# Mutating a minibinder against phosphopantetheine adenylyltransferase

Target, phosphopantetheine adenylyltransferase: MKTVITYGTFDMFHIGHLNLLKRAKKLGDKLIVAVSTDEFNSLKNKKSVICYEQRAKIVSHIDCVDKVIAENSWEQKIQDIQKYNIDIFAIGDDWLGKFDFLKEFCEVVYLERTKNVSTSNLKNKIGQINELL

Starting binder: GILSQKELKKIAKKLVKKLKKFEKEMEKYVLENPKKIDDNDDMEEEVKDLQVLLMRLLFIKFNFKNGKITEKSVFKFAKLLLKFKKMLEYIMSQ

Modelled complex:
């Protein structure tokens, strides 16, 4: 049995999130998804539209997701790999190469993202439209 | 190595204190400059590199707290901490 983990905020859940999770699940047998808490996001100056509890609940109902955990600290990714006996660490390819130091603990896979769909992109487009109005 | 365990522990403690200072500076800068950062969303490469450096430093710090202090790990921590400081200063100067 291969256990896959991936991380994200998953704010305003959209098709890009779903495709990423489906791609992650295909790498193994069990998919664990770590969802960033509101407190952890505030340390990154990231504001979500949807609170952690609702974001995690939405993700937990995605058919390919086997377990949801909270992410609330910078060091947690390394700790989670050991705690959950992770075989594959998967993350979007906008991070290509940056998590290679984790290869001493498990396989690292960078997943292709769905182009032109992201929460940040949607928020920016809405902001630009609002400034014109 | 050359350094005793007592000397290594003292150096590690000083380096961890410096990391806390830089970590607070990073958090303040991030809060005062509205850039979007997400593990799976668009983010500037420099900020991503800084976050990864922080993750690596915090892992070594965790090992220090669990009594795993070696000359190699203290030197690695110092090297990464200098990189973190320089990268933070660069980002803050932009």
């Amino acid at each position: 049995m291969k256990t896959v983990i991936t991380y994200g905020t998953f704010d305003m859940f959209h098709i890009g999130h779903l495709n990423l999770l489906k791609r992650a699940k295909k790498l193994g047998d069990k998919l664990i998804v770590a969802v960033s808490t509101d407190e952890f996001n505030s340390l990154k100056n990231k504001k979500s539209v949807i609170c952690y509890e609702q974001r995690a609940k939405i993700v937990s109902h995605i058919d390919c997701v086997d377990k949801v955990i909270a992410e609330n600290s910078w060091e947690q990714k390394i700790q989670d790999i050991q705690k959950y006996n992770i075989d594959i660490f998967a993350i979007g390819d906008d991070w290509l190469g940056k998590f290679d130091f984790l290869k001493e603990f498990c396989e690292v896979v960078y997943l292709e993202r769905t182009k032109n769909v992201s929460t940040s992109n949607l928020k920016n487009k809405i902001g630009q439209i609002n400034e014109l109005l | 190595g050359i350094l005793s365990q007592k000397e290594l522990k003292k150096i590690a403690k000083k380096l961890v204190k410096k990391l806390k200072k830089f970590e607070k500076e990073m958090e303040k800068y991030v809060l005062e400059n509205p850039k979007k950062i997400d593990d799976n969303d668009d983010m500037e490469e420099e900020v991503k590199d800084l976050q990864v450096l922080l993750m690596r430093l915090l892992f070594i710090k965790f090992n220090f707290k669990n009594g795993k202090i070696t000359e190699k790990s203290v030197f690695k921590f110092a090297k990464l901490l200098l990189k973190f400081k320089k990268m933070l200063e660069y980002i803050m100067s932009q």

All structures and binding outcomes here are computed predictions, not measurements.

## Lys48Asn

Lys48, on the binder's second helix, forms a salt bridge and a backbone hydrogen bond with target Asp94 and lies against Trp95 and Lys98. Predicted binding for Lys48Asn shows a loss relative to the starting design, which remains the incumbent, or best so far. The variant cannot be placed reliably, so blaming the missing charge is only an inference.

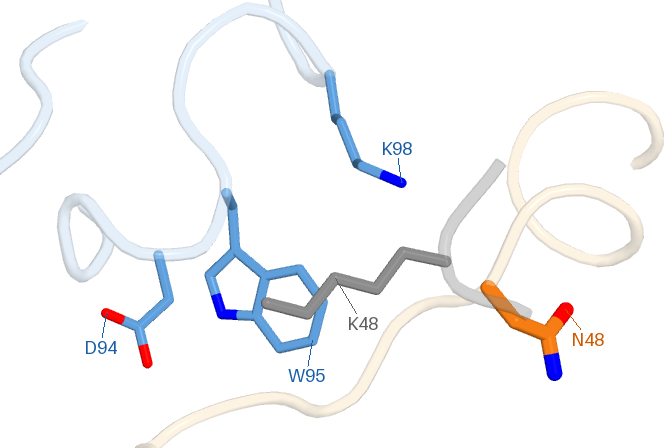
Lys48Asn, with the old side chain gray, the new one orange, and target Asp94, Trp95 and Lys98 blue. The close-ups each come from a single predicted structure, whose polar contacts are dashed; only those that persist from model to model count as bonds in the text.

## Arg56His

Arg56, further along helix 2, rests on target Phe101. For Arg56His, the model expects binding to rise, and this variant becomes the incumbent. His56 keeps the contact, and its compact ring may suit Phe101 better than a long, charged chain. Binder Glu27 also gains a hydrogen bond to target Trp74.

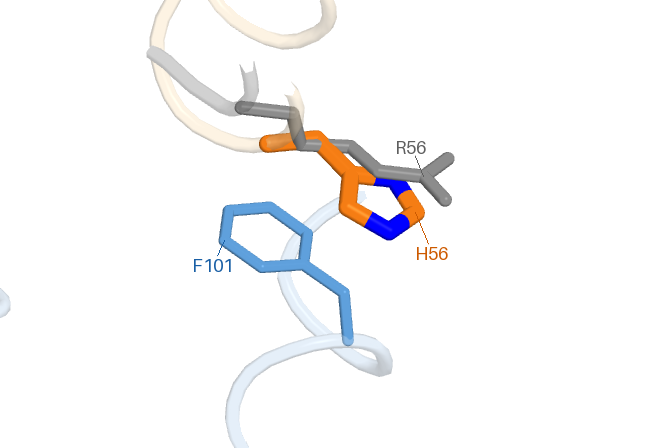
Arg56His beside target Phe101.

## Phe59Ala

Phe59, on helix 2, touches a hydrophobic patch of target Ile78, Phe101, Leu102 and Phe105. For Phe59Ala, predicted binding is much higher, and the mutation is kept. Alanine still touches both phenylalanines, while binder Lys61 gains a salt bridge to target Glu75 and binder Asn63 reaches target Glu104 and Phe105. Removing bulk probably lets the helix settle against the target.

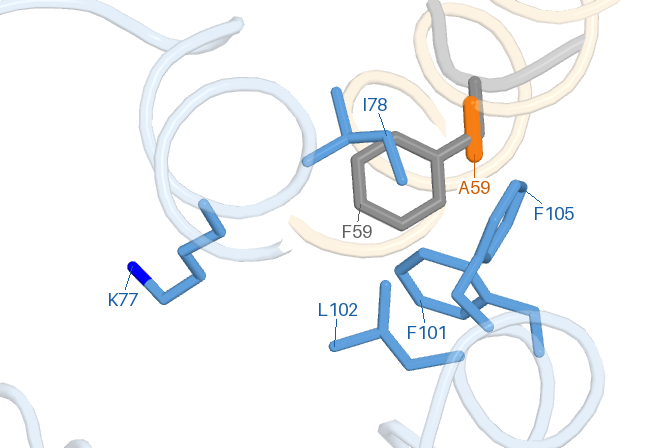
Phe59Ala among target Lys77, Ile78, Phe101, Leu102 and Phe105.

## His56Val + Leu58Val + Ala59Trp

On helix 2, His56 touches target Phe101, Leu58 touches Trp74 and Glu75, and Ala59 touches Phe101 and Phe105. This combination greatly impairs predicted binding and is dropped. Both valines keep the old partners, but Trp59 lies against target Ile78 and Gln82 instead. Renewed bulk may displace the helix, though no single mutation is isolated.

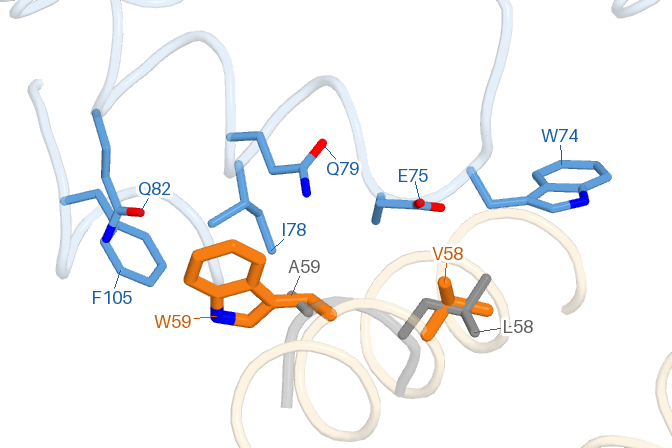
Ala59Trp + Leu58Val near target Trp74, Glu75, Ile78 and Gln82, with the old binder laid onto the new pose.

## Asp38His

Asp38, in the binder's loop, hydrogen-bonds to target Asn45. With Asp38His, the modelled association seems to hold, and the incumbent stays. Histidine only grazes Asn45, suggesting that the bond contributes little.

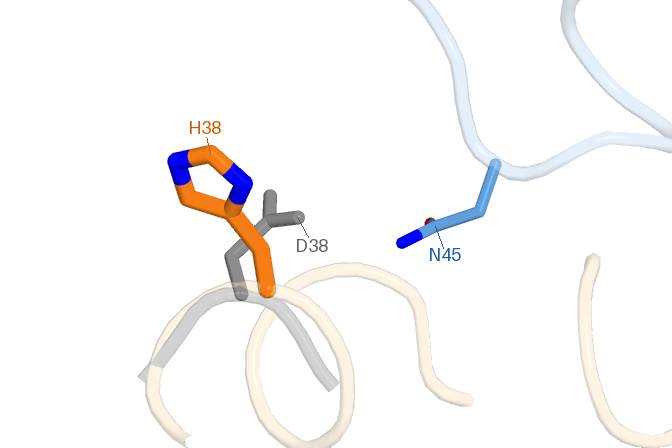
Asp38His beside target Asn45.

## Glu45Arg + Lys48Met + Asp49Ile

Early in helix 2, Glu45 and Asp49 form salt bridges with target Lys98, while Lys48 rests on target Trp95. The predicted result is a large loss relative to the incumbent. Met48 still meets Trp95, but Arg45 and Ile49 find no lasting partner. Losing the acids that complement Lys98 is a plausible cause.

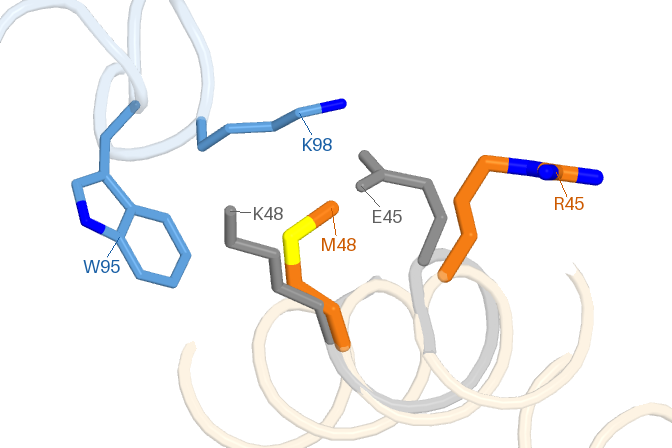
Lys48Met + Glu45Arg near target Trp95 and Lys98.

## Glu27Trp + Val30Ser + Gln51Ile

On helix 1, Glu27 touches target Leu43 and hydrogen-bonds to Trp74, and Val30 touches target Asn45. Gln51 meets Trp74 from helix 2. The model expects binding to fall sharply with these mutations. Trp27 and Ile51 both touch Trp74, and Ser30 makes a backbone hydrogen bond with Asn45. However, Trp74 loses its hydrogen bond and its contacts with binder Glu23 and Met26, so helix 1 may sit less snugly.

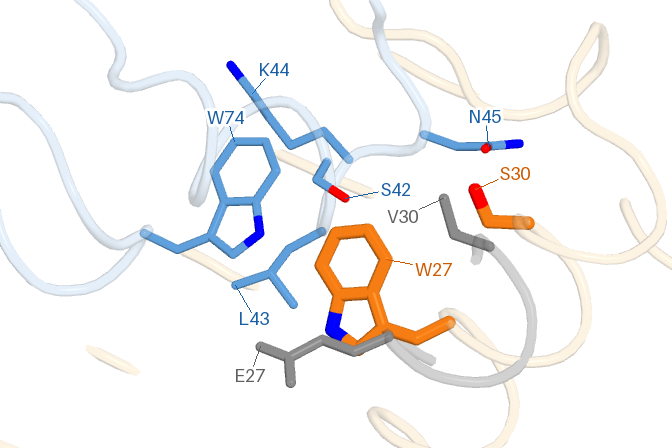
Glu27Trp + Val30Ser near target Leu43, Asn45 and Trp74.

## Glu23Trp + Asp49Glu + Met55Ile

Glu23, on helix 1, touches target Trp74. On helix 2, Asp49 pairs with target Lys98, and Met55 lies against target Lys77 and Phe99. For this variant, predicted binding is much lower. Trp23 adds contact with target Glu75, Ile55 trades Lys77 for Phe101, and Glu49 scarcely meets Lys98. Keeping a charge need not keep a salt bridge, although any of the three mutations could drive the loss.

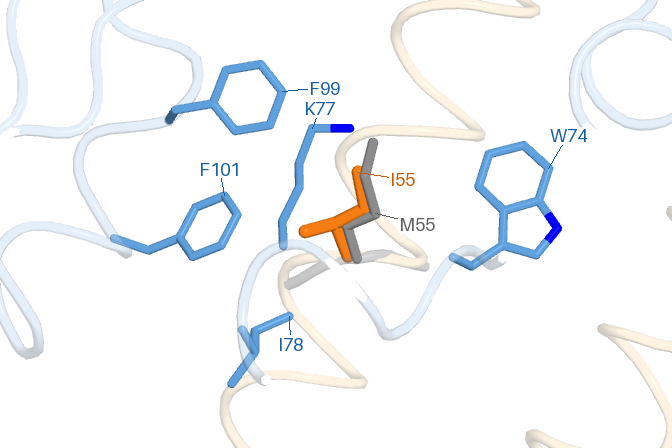
Met55Ile among target Trp74, Lys77, Ile78, Phe99 and Phe101.

## Lys48His

In the incumbent, Lys48 lies against target Trp95. Lys48His impairs predicted binding. Histidine retains that contact, but the salt bridge from binder Glu45 to target Lys98 disappears. Since asparagine also fares worse, lysine's length or positive charge probably matters here.

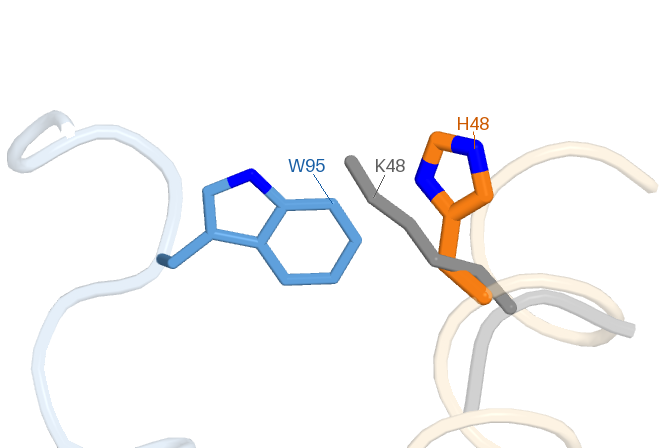
Lys48His beside target Trp95.

## Val52Trp

Val52, in the middle of helix 2, sits against target Trp95 and Lys98. With Val52Trp, the modelled association seems to deteriorate severely. Tryptophan hydrogen-bonds to the Lys98 backbone but loses Trp95, and binder Glu45 loses its salt bridge. The large ring probably crowds this site.

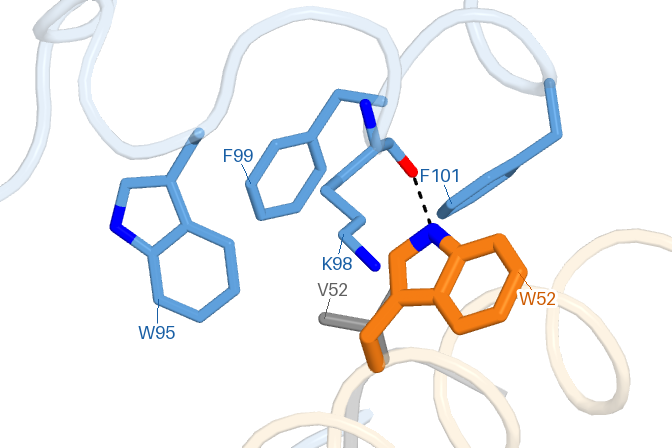
Val52Trp among target Trp95, Lys98, Phe99 and Phe101.

## Leu31Val + Val52Glu + Ala59Tyr

Leu31, on helix 1, touches target Ser42 and Leu43. Val52 meets target Trp95 and Lys98, and Ala59 meets target Phe101 and Phe105. Predicted binding shows a large loss relative to the incumbent. No dependable bound arrangement emerges, so contacts cannot explain the result. Charge at 52 and bulk at 59 are both suspects.

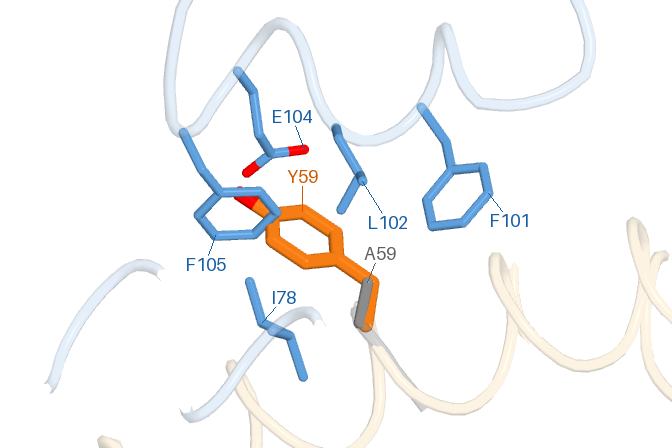
Ala59Tyr near target Ile78, Phe101 and Phe105, with the variant laid onto the earlier design's pose.

## Val52Leu

Here Val52, against target Trp95 and Lys98, grows by one carbon. For Val52Leu, the model expects binding to hold, and valine stays. Leucine keeps both partners and adds target Phe99. The site seems to tolerate a slightly larger aliphatic group without rewarding it.

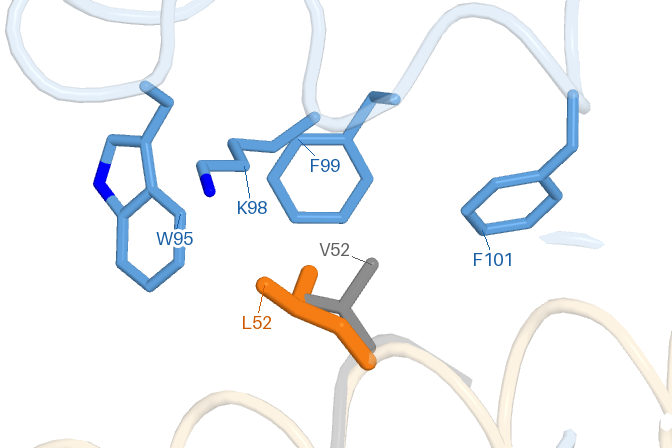
Val52Leu among target Trp95, Lys98, Phe99 and Phe101.

## Asp38Ala + Val52Ala + Leu54Val

Three binder side chains shrink: Asp38 at target Asn45, Val52 at Trp95 and Lys98, and Leu54 at Trp74. For this variant, predicted binding is lower. Ala38 only brushes Asn45 and Ala52 loses Trp95, while Val54 retains Trp74. Since Asp38His is neutral, thinner packing along helix 2 is the likelier cause.

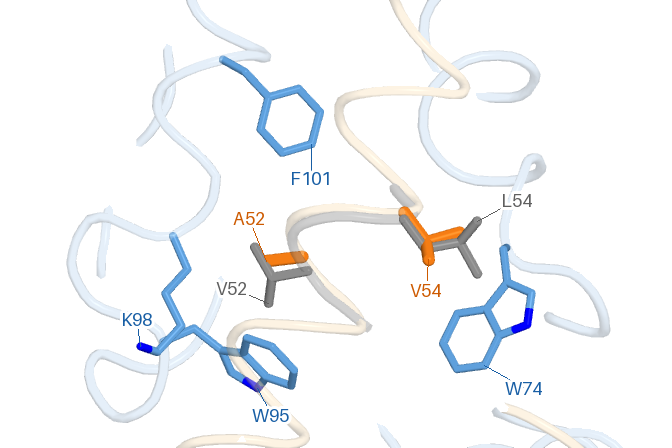
Val52Ala + Leu54Val near target Trp74, Trp95, Lys98 and Phe101.

## His56Tyr

His56 rests on target Phe101. His56Tyr strongly impairs predicted binding. Tyrosine still touches Phe101, but distant binder Leu31 loses target Ser42 and Leu43. The larger ring may shift the whole binder, consistent with histidine also outranking the longer arginine.

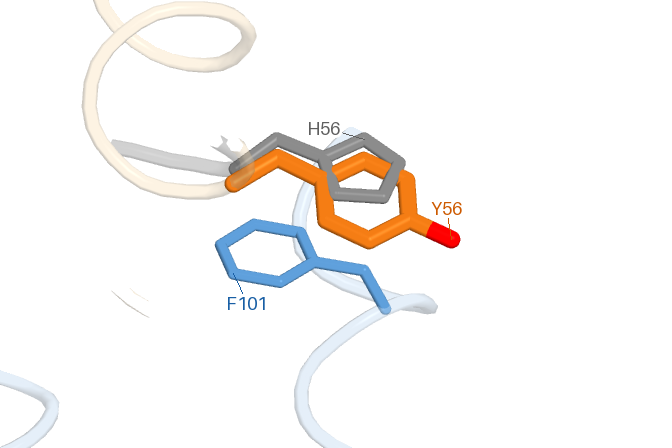
His56Tyr beside target Phe101.

## Glu27Asn + Val30Phe + Asp41Pro

Glu27 contacts target Leu43 and Trp74, Val30 touches target Asn45, and Asp41, at the start of helix 2, has no regular target partner. With these mutations, the modelled association seems to improve, and all three enter the incumbent. Asn27 preserves the Leu43 contact and the Trp74 hydrogen bond, Phe30 rests on Asn45, and binder Gln51 gains a hydrogen bond to the backbone of target Lys44. Pro41 makes no lasting contact but may stiffen the helix's first turn. Individual credit cannot be assigned.

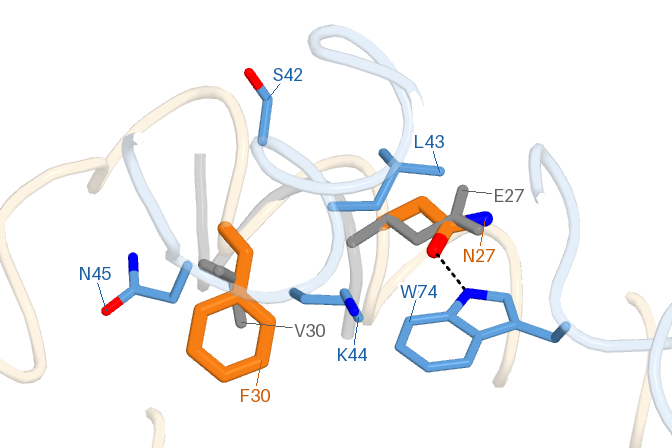
Val30Phe + Glu27Asn near target Leu43, Lys44, Asn45 and Trp74.

## Glu23Val + Glu45Trp + Ala59Tyr

Glu23 touches target Trp74, Glu45 pairs with target Lys98, and Ala59 faces target Phe101 and Phe105. The predicted result is a large loss against the new incumbent. The binder's placement is too uncertain to read contacts from, but removing an acid and enlarging residue 59 both echo earlier losses.

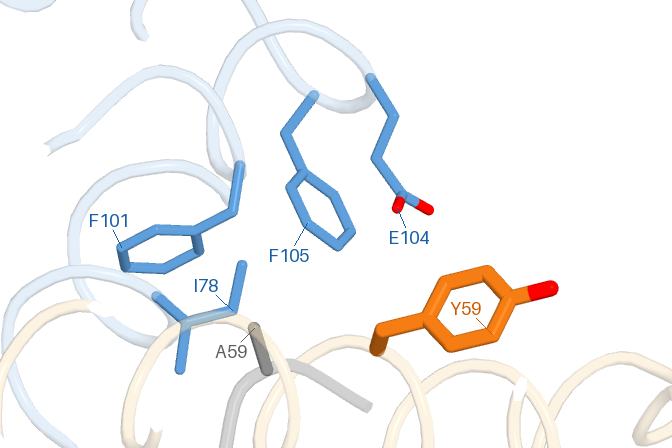
Ala59Tyr near target Ile78, Phe101, Glu104 and Phe105, with the variant laid onto the earlier design's pose.

## Ile37Ala + Lys61Thr + Phe62Asp

Loop residue Ile37 touches target Asn45 and shares a backbone hydrogen bond with it. On helix 2, Lys61 pairs with target Glu75, and Phe62 covers target Ile78, Gln82 and Phe105. The model expects binding to fall steeply for this variant. Ala37 and Thr61 disengage, and Asp62 offers only a hydrogen bond to Gln82, probably poor compensation for the lost packing and salt bridge.

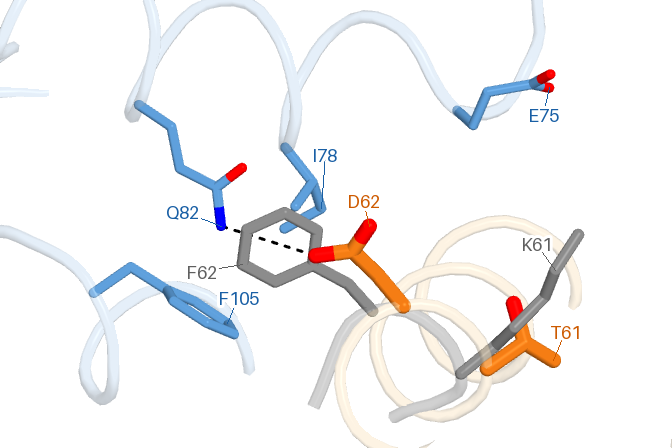
Phe62Asp + Lys61Thr near target Glu75, Ile78, Gln82 and Phe105.

## Asn27Leu + Met55Gln + His56Tyr

Asn27 hydrogen-bonds to target Trp74, Met55 lies against target Trp74, Lys77 and Phe99, and His56 meets target Phe101. For this combination, predicted binding is much lower. Leu27 cannot supply the hydrogen bond, and Gln55 gains one to Lys77 but leaves Phe99. His56Tyr is costly alone in the previous incumbent, so the others' share is uncertain.

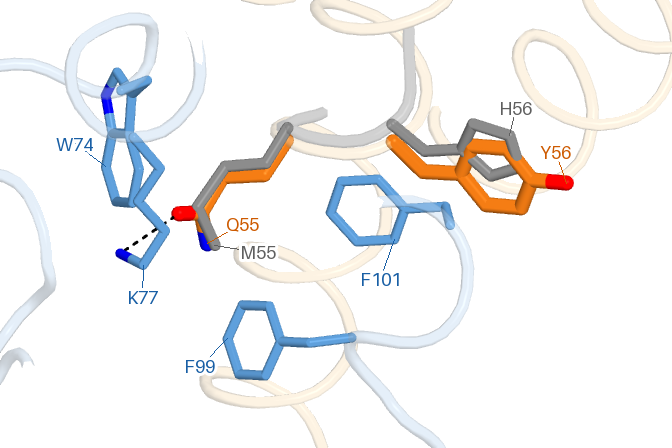
Met55Gln + His56Tyr near target Trp74, Lys77, Phe99 and Phe101.

## Leu54Arg

Leu54 lies against target Trp74. Leu54Arg greatly impairs predicted binding, so the incumbent stands. Arginine keeps Trp74 and adds a salt bridge to target Glu75, yet binder Glu23 and Asn27 both lose Trp74. The disruption around this ring apparently outweighs the new charge pair.

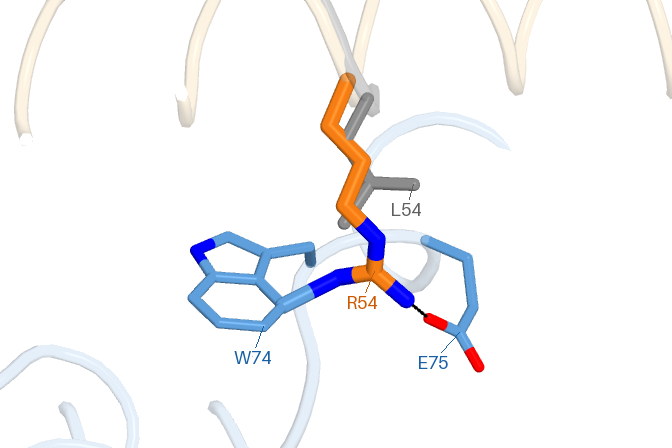
Leu54Arg beside target Trp74 and Glu75.

## The resulting design

The best design carries Glu27Asn + Val30Phe + Asp41Pro + Arg56His + Phe59Ala. Its predicted binding is far better than the starting design's, and its interface is modelled with confidence.

Final binder: GILSQKELKKIAKKLVKKLKKFEKEMNKYFLENPKKIDDNPDMEEEVKDLQVLLMHLLAIKFNFKNGKITEKSVFKFAKLLLKFKKMLEYIMSQ

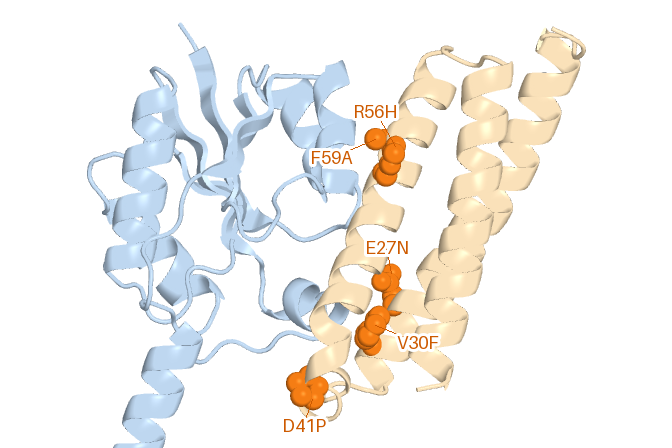
The final complex, with the target pale blue, the binder pale orange, and side chains that differ from the start as orange spheres.

## What this target wants from a binder

The predictions favor a close fit against target Phe101 and Phe105, with a small alanine at binder position 59 and a compact histidine at 56. Near target Asp94 and Trp95, they favor lysine at 48 and valine or leucine at 52. Against target Trp74, they prefer leucine to arginine at 54.

Combined mutations give less direct support to acids at 45 and 49 for target Lys98, a hydrogen-bonding side chain at 27 for Trp74, and lysine at 61 for Glu75. The same holds for hydrophobic Met55 and Phe62, and for Phe30 and Pro41 alongside Asn27.

The predictions disfavor bulky aromatics at 52, 56 and 59, and new polar contacts made at the expense of packing around target Trp74 or Trp95.